The target was a bacterial CoA-binding domain-containing protein, of which the sequence used here may represent a single domain. Its binding site combined helical surfaces, rich in small and aliphatic side chains, with loops bearing polar and charged groups.

Target sequence: MIELAERLLTEHRTIAVVGLSTNPEKAAHSVPAAMRAAGFHVLGVHPSATELLGEPAYRTLAEIPEPIGIVNVFRPAAEAPEIARQAVAIGAKALWLQQGIVSPEARRIAEEGGLDYVEDQCMAVVRALSGARKN

The starting design was an 88-residue minibinder: QENFERRYRKFRRLVRRMRDRFREKKAEKEKQGKKVNLEVTDFDFILDRFGEGRRRIKNEGADASSYYRQMRQTSEMMRKAFRREFLQ

Co-folded model of the target and the binder:
Amino acid sequence: MIELAERLLTEHRTIAVVGLSTNPEKAAHSVPAAMRAAGFHVLGVHPSATELLGEPAYRTLAEIPEPIGIVNVFRPAAEAPEIARQAVAIGAKALWLQQGIVSPEARRIAEEGGLDYVEDQCMAVVRALSGARKN
Amino acid sequence: QENFERRYRKFRRLVRRMRDRFREKKAEKEKQGKKVNLEVTDFDFILDRFGEGRRRIKNEGADASSYYRQMRQTSEMMRKAFRREFLQ
């Protein structure tokens, strides 16, 4: 799993973050902010926000007007299967559930849909310690 | 929870020790004109992530089991990253 996670950060620059938070004390904010600081192209998905991290926010994955490499999930595990279906439907290349989030059903959906799958890993820690940057 | 706290404090000391040694080694490499792909602030970020996890376990009843695995994995990754950047 960790070798796949490192490879995904080497191969992809565009990340859609589902459940991005404006609260700087939360991982759902600090992790995307750290990825953006390392040069990744980070797009936020939030049902009620219009701007996140100084960029326009999208209400759904389907509204994003550009190709997505990795869908990074900061939502409860119960929501992960539906997010996996949406990631497959938009042609994303990978689904990545944040540290503490595990879903056997989301894994099955993602892998059957041809996506690489990572769960229970902090993307920003993997980025830092692997040395992956886009800037 | 008491076992988690003991392991967390040990892990925190390790991260701080690695950060301090990294700072010294990075300064030496930069005097030689060599690039280092890791930053001191990356260690501070790791401390922040596990500090938040500790607070969630203590104050919100979050499950500690993932954090035990993550501390072991992160320790291994830090040693690997240090070897990559400073040793042959």

All structures and binding outcomes described here were computed rather than measured.

In the starting model, the binder's second helix laid Phe45 against target Ser30, Val31, Cys122, Ala124 and Val125, while binder Asp42 paired with target Arg127. Binder Ile46, together with Met77, Met78 and Ala81 of the third helix, gathered around target Leu129. Earlier in that third helix, Ser66, Arg69 and Gln70 made polar contacts with target Asp120. Each variant was made from, and compared with, the best design so far, termed the template.

The variant combining R49P, Y67H and R69H was predicted to bind far less strongly than the starting design. In the second helix, Pro49 lost the arginine's contacts with target Ala27 and Cys122. In the third, His67 gave up the tyrosine's packing against target Gln99, and His69 lost the salt bridge to target Asp120. Proline tends to disrupt helices, and histidine is shorter than arginine and usually uncharged, so several causes were plausible, but none was isolated.

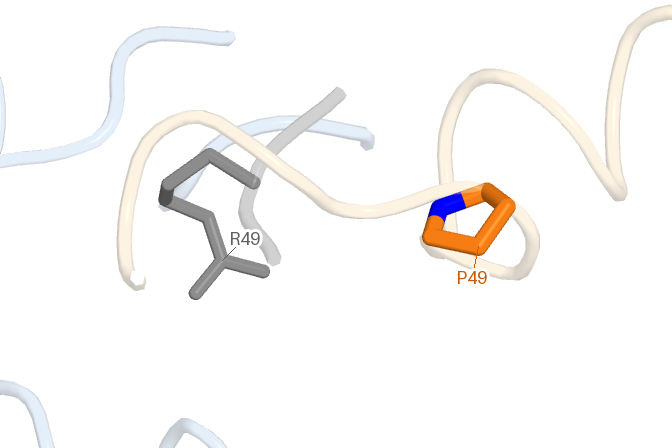
The R49P swap, with the old binder laid onto the new pose, the old side chain gray and the new one orange; target residues, blue in close-ups, are too distant to be drawn here. Each close-up shows one of several predicted models, with close polar atoms joined by dashes; only those that persist from model to model count as bonds in the text.

With E52K, the starting design was outperformed as a predicted binder. Glu52, in the second helix, had only grazed target Ala27, whereas lysine formed a hydrogen bond to the backbone of target Pro24 and lay against Glu25. A long, positive side chain probably suited this acidic loop better than a negative one. Although binder Arg49 lost its contacts with target Ala27 and Cys122, this variant became the template.

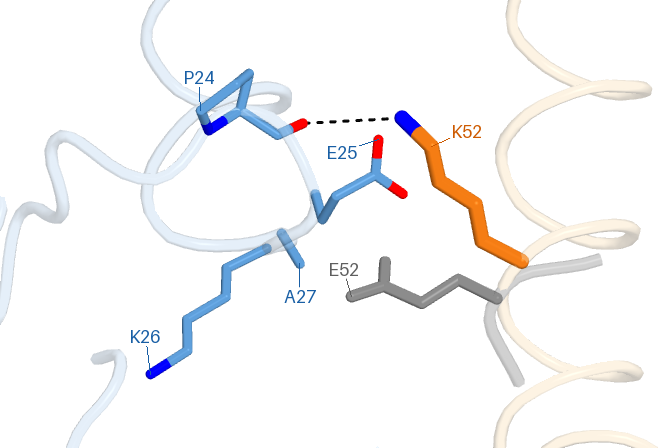
The E52K swap with target Pro24, Glu25, Lys26 and Ala27.

Introduced into the template, Q70N produced no net change in predicted binding. The shorter amide in the third helix still rested against target Gln99, and it hydrogen-bonded to the side chain of target Asp120 where glutamine had engaged the backbone. One polar contact apparently stood in for another, and Gln70 was retained.

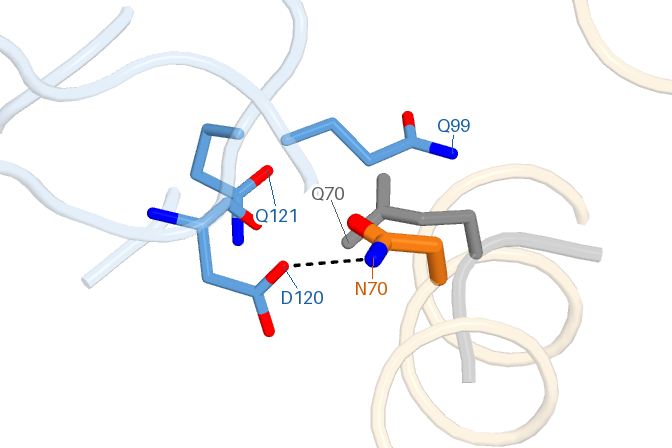
The Q70N swap with target Gln99, Asp120 and Gln121.

The Q73L variant was expected to bind about as strongly as the template. Leucine preserved this third-helix position's contact with target Ile2 but could not hydrogen-bond to target Gln121. Binder Gln70 took up a bond to that residue, which may have compensated. The swap was not kept.

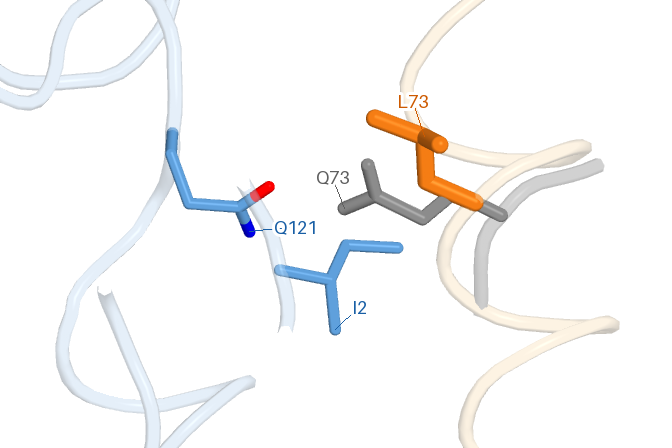
The Q73L swap with target Ile2 and Gln121.

Against A81I, the template remained by far the better predicted binder. Ala81, late in the third helix, had only light contact with target Leu129, and isoleucine packed against it more fully. Elsewhere, however, binder Ser66 and Gln70 lost their hydrogen bonds to target Asp120, and binder Phe45 left target Ser30. The bulky, branched side chain may have shifted the binder, gaining local packing at the expense of distant contacts.

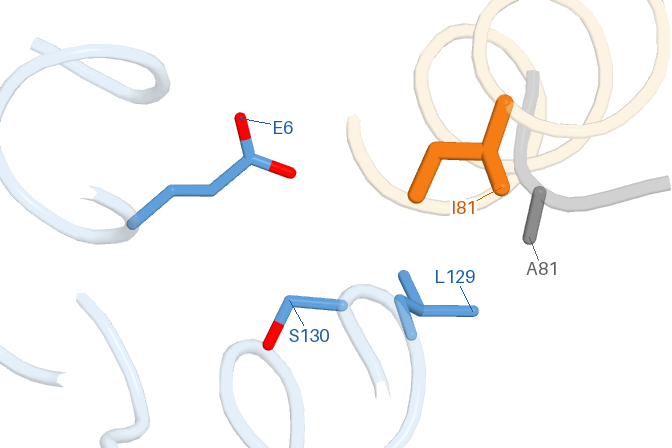
The A81I swap with target Glu6, Leu129 and Ser130.

At the same position, A81K produced a loss in computed binding. Lysine merely brushed target Leu129 and Ser130, while binder Arg84 lost its hydrogen bond to the Leu129 backbone and binder Ile46 parted from target Val125. This again suggested limited room for a large side chain, and Ala81 stayed.

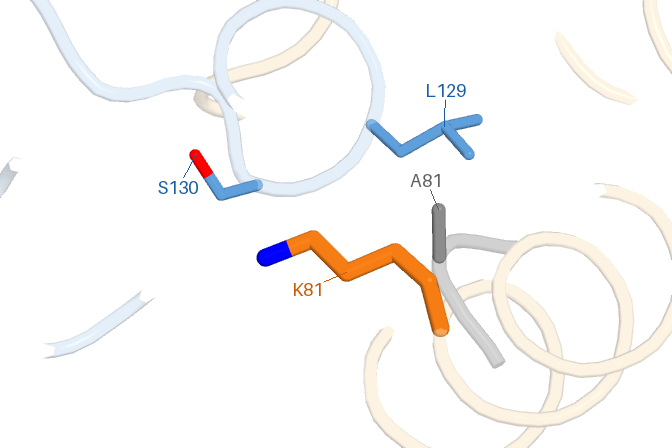
The A81K swap with target Leu129 and Ser130.

The E39R variant was predicted to bind about as well as the template. Glu39, in a binder loop, had scarcely reached target Arg133. Arginine packed against that residue but also brought like charges together, so the added contact and the repulsion may have cancelled. The template was unchanged.

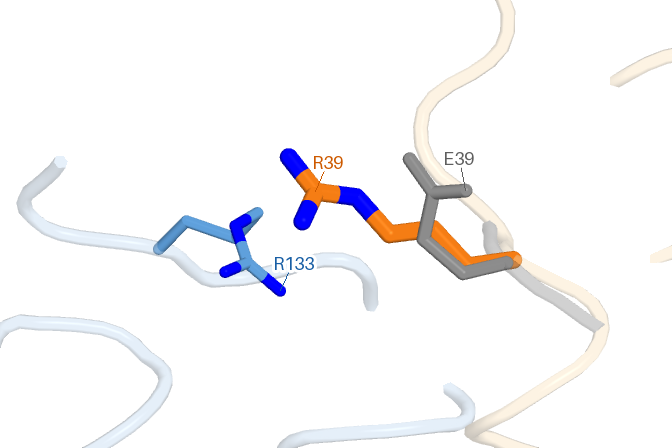
The E39R swap with target Arg133.

When I46L, K80R and R84A were made together, the template remained the better modelled binder. Leu46 kept the contacts with target Val125 and Leu129, and Arg80, in the third helix, kept the lysine's salt bridge to target Glu6. A turn further on, Ala84 lost the arginine's hydrogen bond to the backbone of target Leu129 and its contact with Ser130. Binder Phe45 and Ser66 also disengaged from target Ser30 and Asp120, respectively, while binder Arg49 reached target Gln99 and Cys122. The decline could not be assigned to one swap.

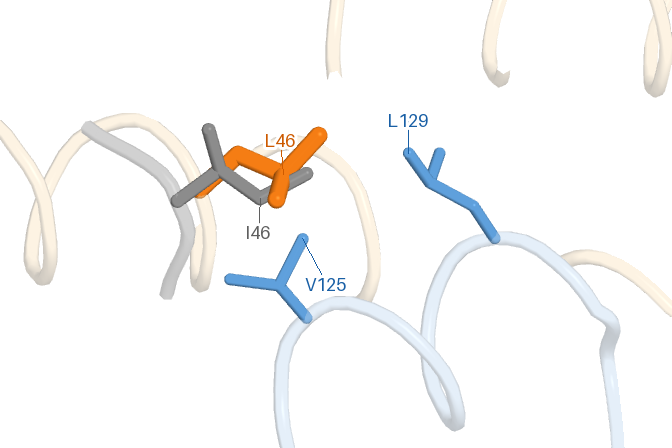
The I46L swap with target Val125 and Leu129.

Combining E39R, I46L and R84N produced no net change in predicted binding, and the set was not adopted. Leu46 again preserved the isoleucine's packing, while neither Arg39 nor Asn84 held a lasting contact with the target. The changes elsewhere repeated those of the preceding variant, so the contacts did not explain the different outcomes. Arg84 was evidently replaceable in at least this setting.

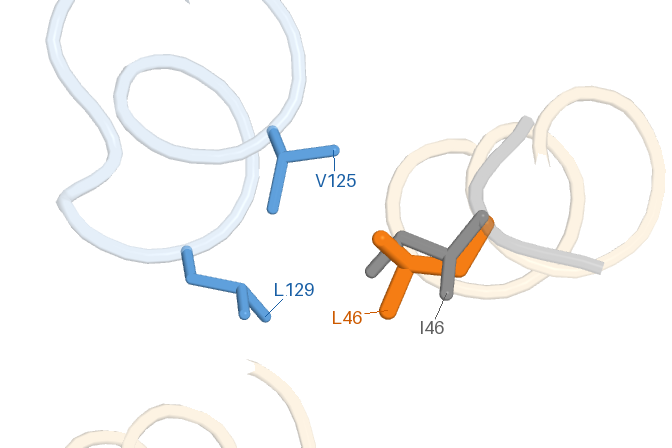
The I46L swap in this variant, beside target Val125 and Leu129.

The variant carrying F22A, E39R and G53E was predicted to bind more strongly, and all three swaps entered the template. Position 22, in the first helix, had no stable target contact before or after. Arg39 lay near the like charge of target Arg133, and Glu53, in the second helix, just reached target Gln99, where glycine had made no regular contact. Binder Arg49 regained target Ala27 and hydrogen-bonded to Ser30, while binder Leu38 loosened from target Leu129. Replacing glycine may have steadied the helix, but the effect of G53E was not separated from that of the other swaps.

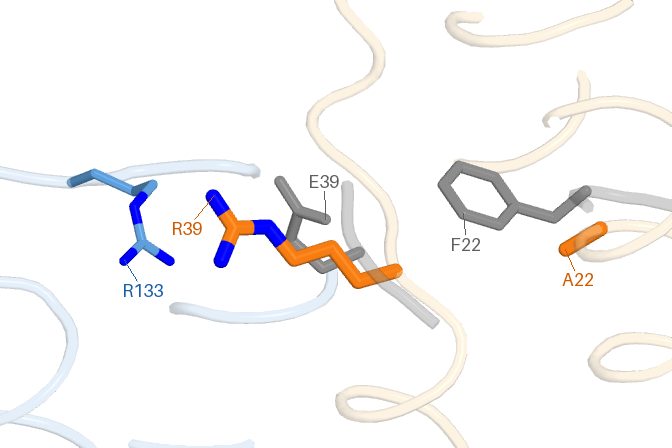
The E39R and F22A swaps, with target Arg133.

With K80R, the new template was matched as a predicted binder. Lys80 now made only marginal contact with target Glu6, and arginine formed a salt bridge to it. Such pairs often contribute little when water competes for both charges, which may explain the even result. Lysine was retained.

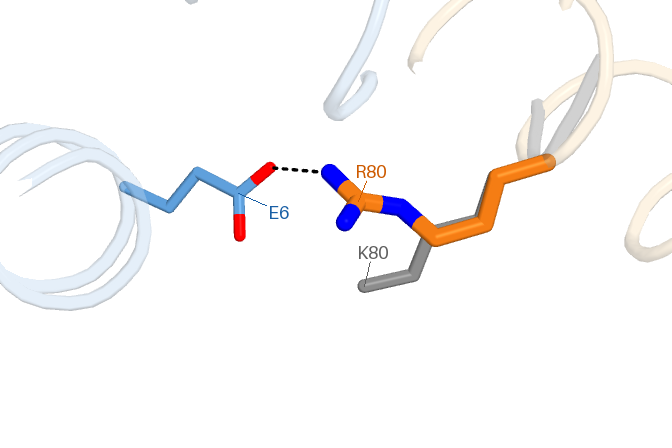
The K80R swap with target Glu6.

Introduced into this template, Q73L again left computed binding essentially unchanged and was not kept. Leucine exchanged the hydrogen bond to target Gln121 for packing against target Ile2, and binder Gln70 once more bonded to Gln121. The position seemed to accept either chemistry, perhaps because its neighbour could assume the polar role.

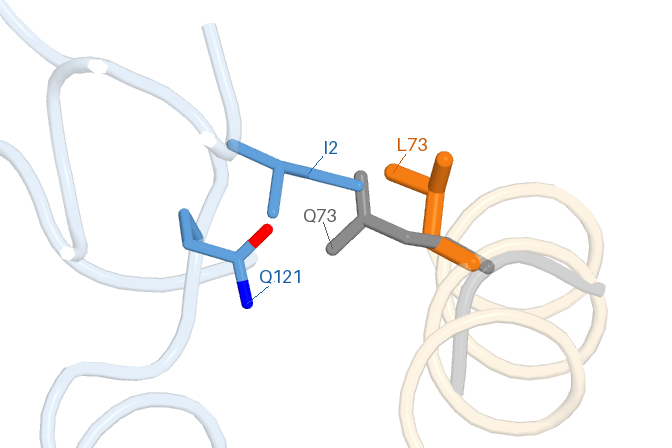
The Q73L swap in this variant, beside target Ile2 and Gln121.

The variant with L38M, R49L and A81L was expected to bind far less strongly. Met38, in the binder loop, remained peripheral. Leu49 lost the arginine's contact with target Ala27 and hydrogen bond to Ser30, and only skimmed Cys122 and Val125. Leu81 pressed against target Glu6, Leu129 and Ser130, but binder Phe45 withdrew from target Ser30 and Val31, and binder Lys52 from target Glu25. Together the swaps appeared to loosen the second helix from its side of the site, although their separate shares were unresolved.

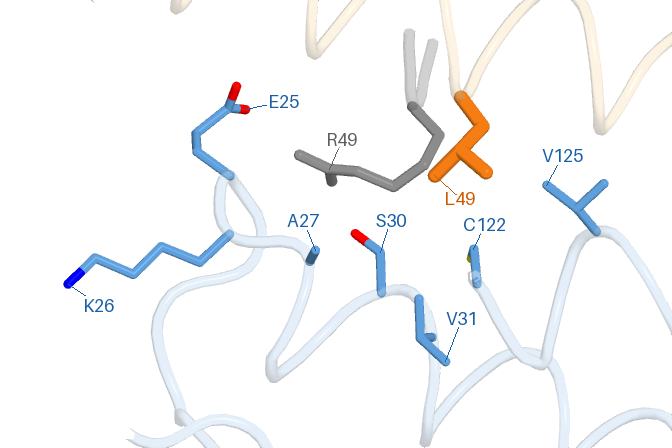
The R49L swap with target Glu25, Lys26, Ala27, Ser30, Val31, Cys122 and Val125.

With R39Q, the template was equalled as a modelled binder. Glutamine removed the positive charge near target Arg133 and made no persistent contact of its own. Like the earlier single swap here, this suggested that charge at this loop position mattered little. Arg39 remained.

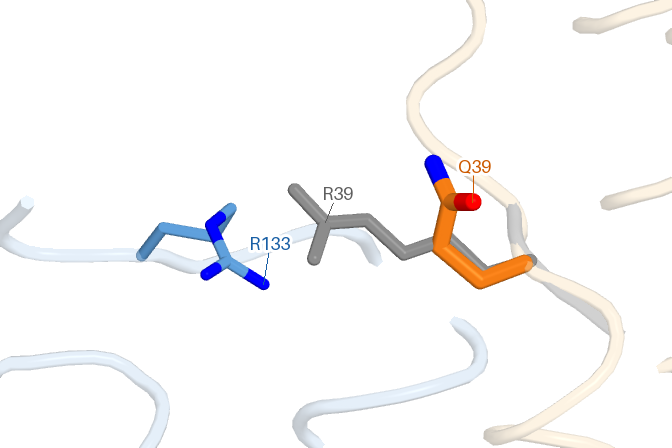
The R39Q swap with target Arg133.

On its own, A81L produced a loss in predicted binding. Alanine sat against target Leu129 in this template, whereas the larger leucine hardly touched it, and binder Arg84 lost its bond to the Leu129 backbone. As with isoleucine and lysine, added bulk probably prevented the third helix from seating closely, and the swap was discarded.

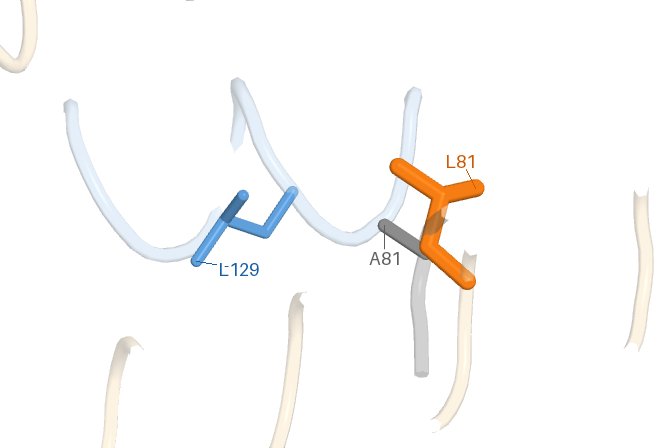
The A81L swap with target Leu129.

The S66T variant was computed to bind less strongly and was also set aside. Ser66, in the third helix, had hydrogen-bonded to target Asp120 and the backbone of Gly100, whereas threonine simply leaned against Asp120. Its extra methyl group may have kept the hydroxyl from adopting the orientation that those bonds required.

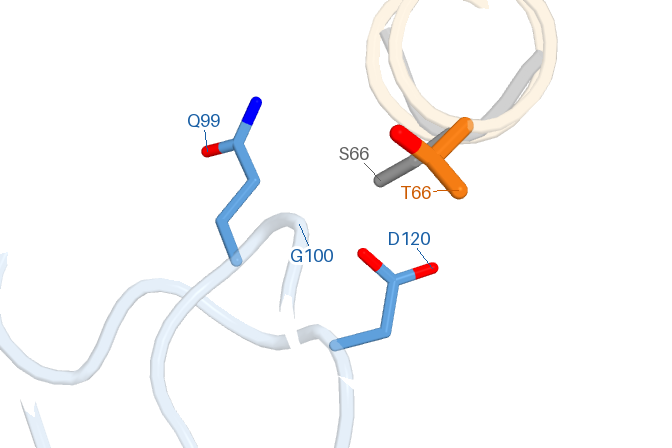
The S66T swap with target Gln99, Gly100 and Asp120.

The best design overall carried F22A, E39R, E52K and G53E. It was predicted to be a far better binder than the starting design, and its interface was modelled with confidence.

Final sequence: QENFERRYRKFRRLVRRMRDRAREKKAEKEKQGKKVNLRVTDFDFILDRFGKERRRIKNEGADASSYYRQMRQTSEMMRKAFRREFLQ

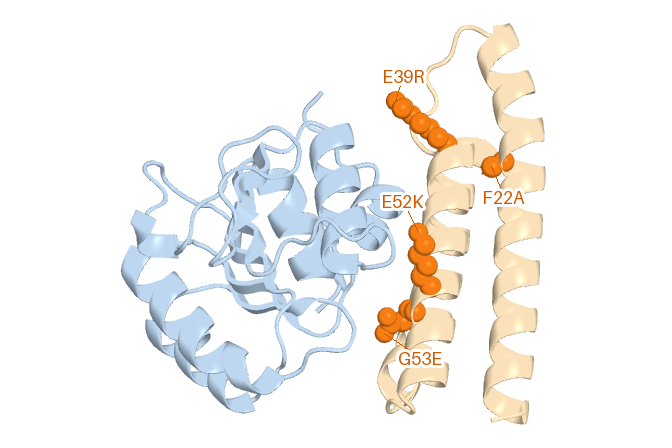
The whole final complex, with the target pale blue, the binder pale orange and the side chains that differ from the start shown as orange spheres.

The predictions favored a binder with a hydrophobic centre and polar contacts around it. Binder Phe45, Ile46, Met77 and Met78 covered the surface around target Val31, Val125 and Leu129, flanked by salt bridges from binder Asp42 to target Arg127 and from binder Arg55 to target Glu25, although none of these positions was varied alone. The target's Pro24 and Glu25 were better served by lysine than by glutamate at binder position 52. Around target Asp120, the favored arrangement was a small hydroxyl side chain at binder position 66, arginine at 69 and either amide at 70. Support for Arg49 and Arg69, as for Ala22 and Glu53, came only from combined swaps, while positions 39, 73 and 80 tolerated the single swaps tried. The changes to avoid were threonine at 66, probably proline within the second helix and, most consistently, a large side chain at 81, where alanine facing target Leu129 was predicted to do better than every replacement tested.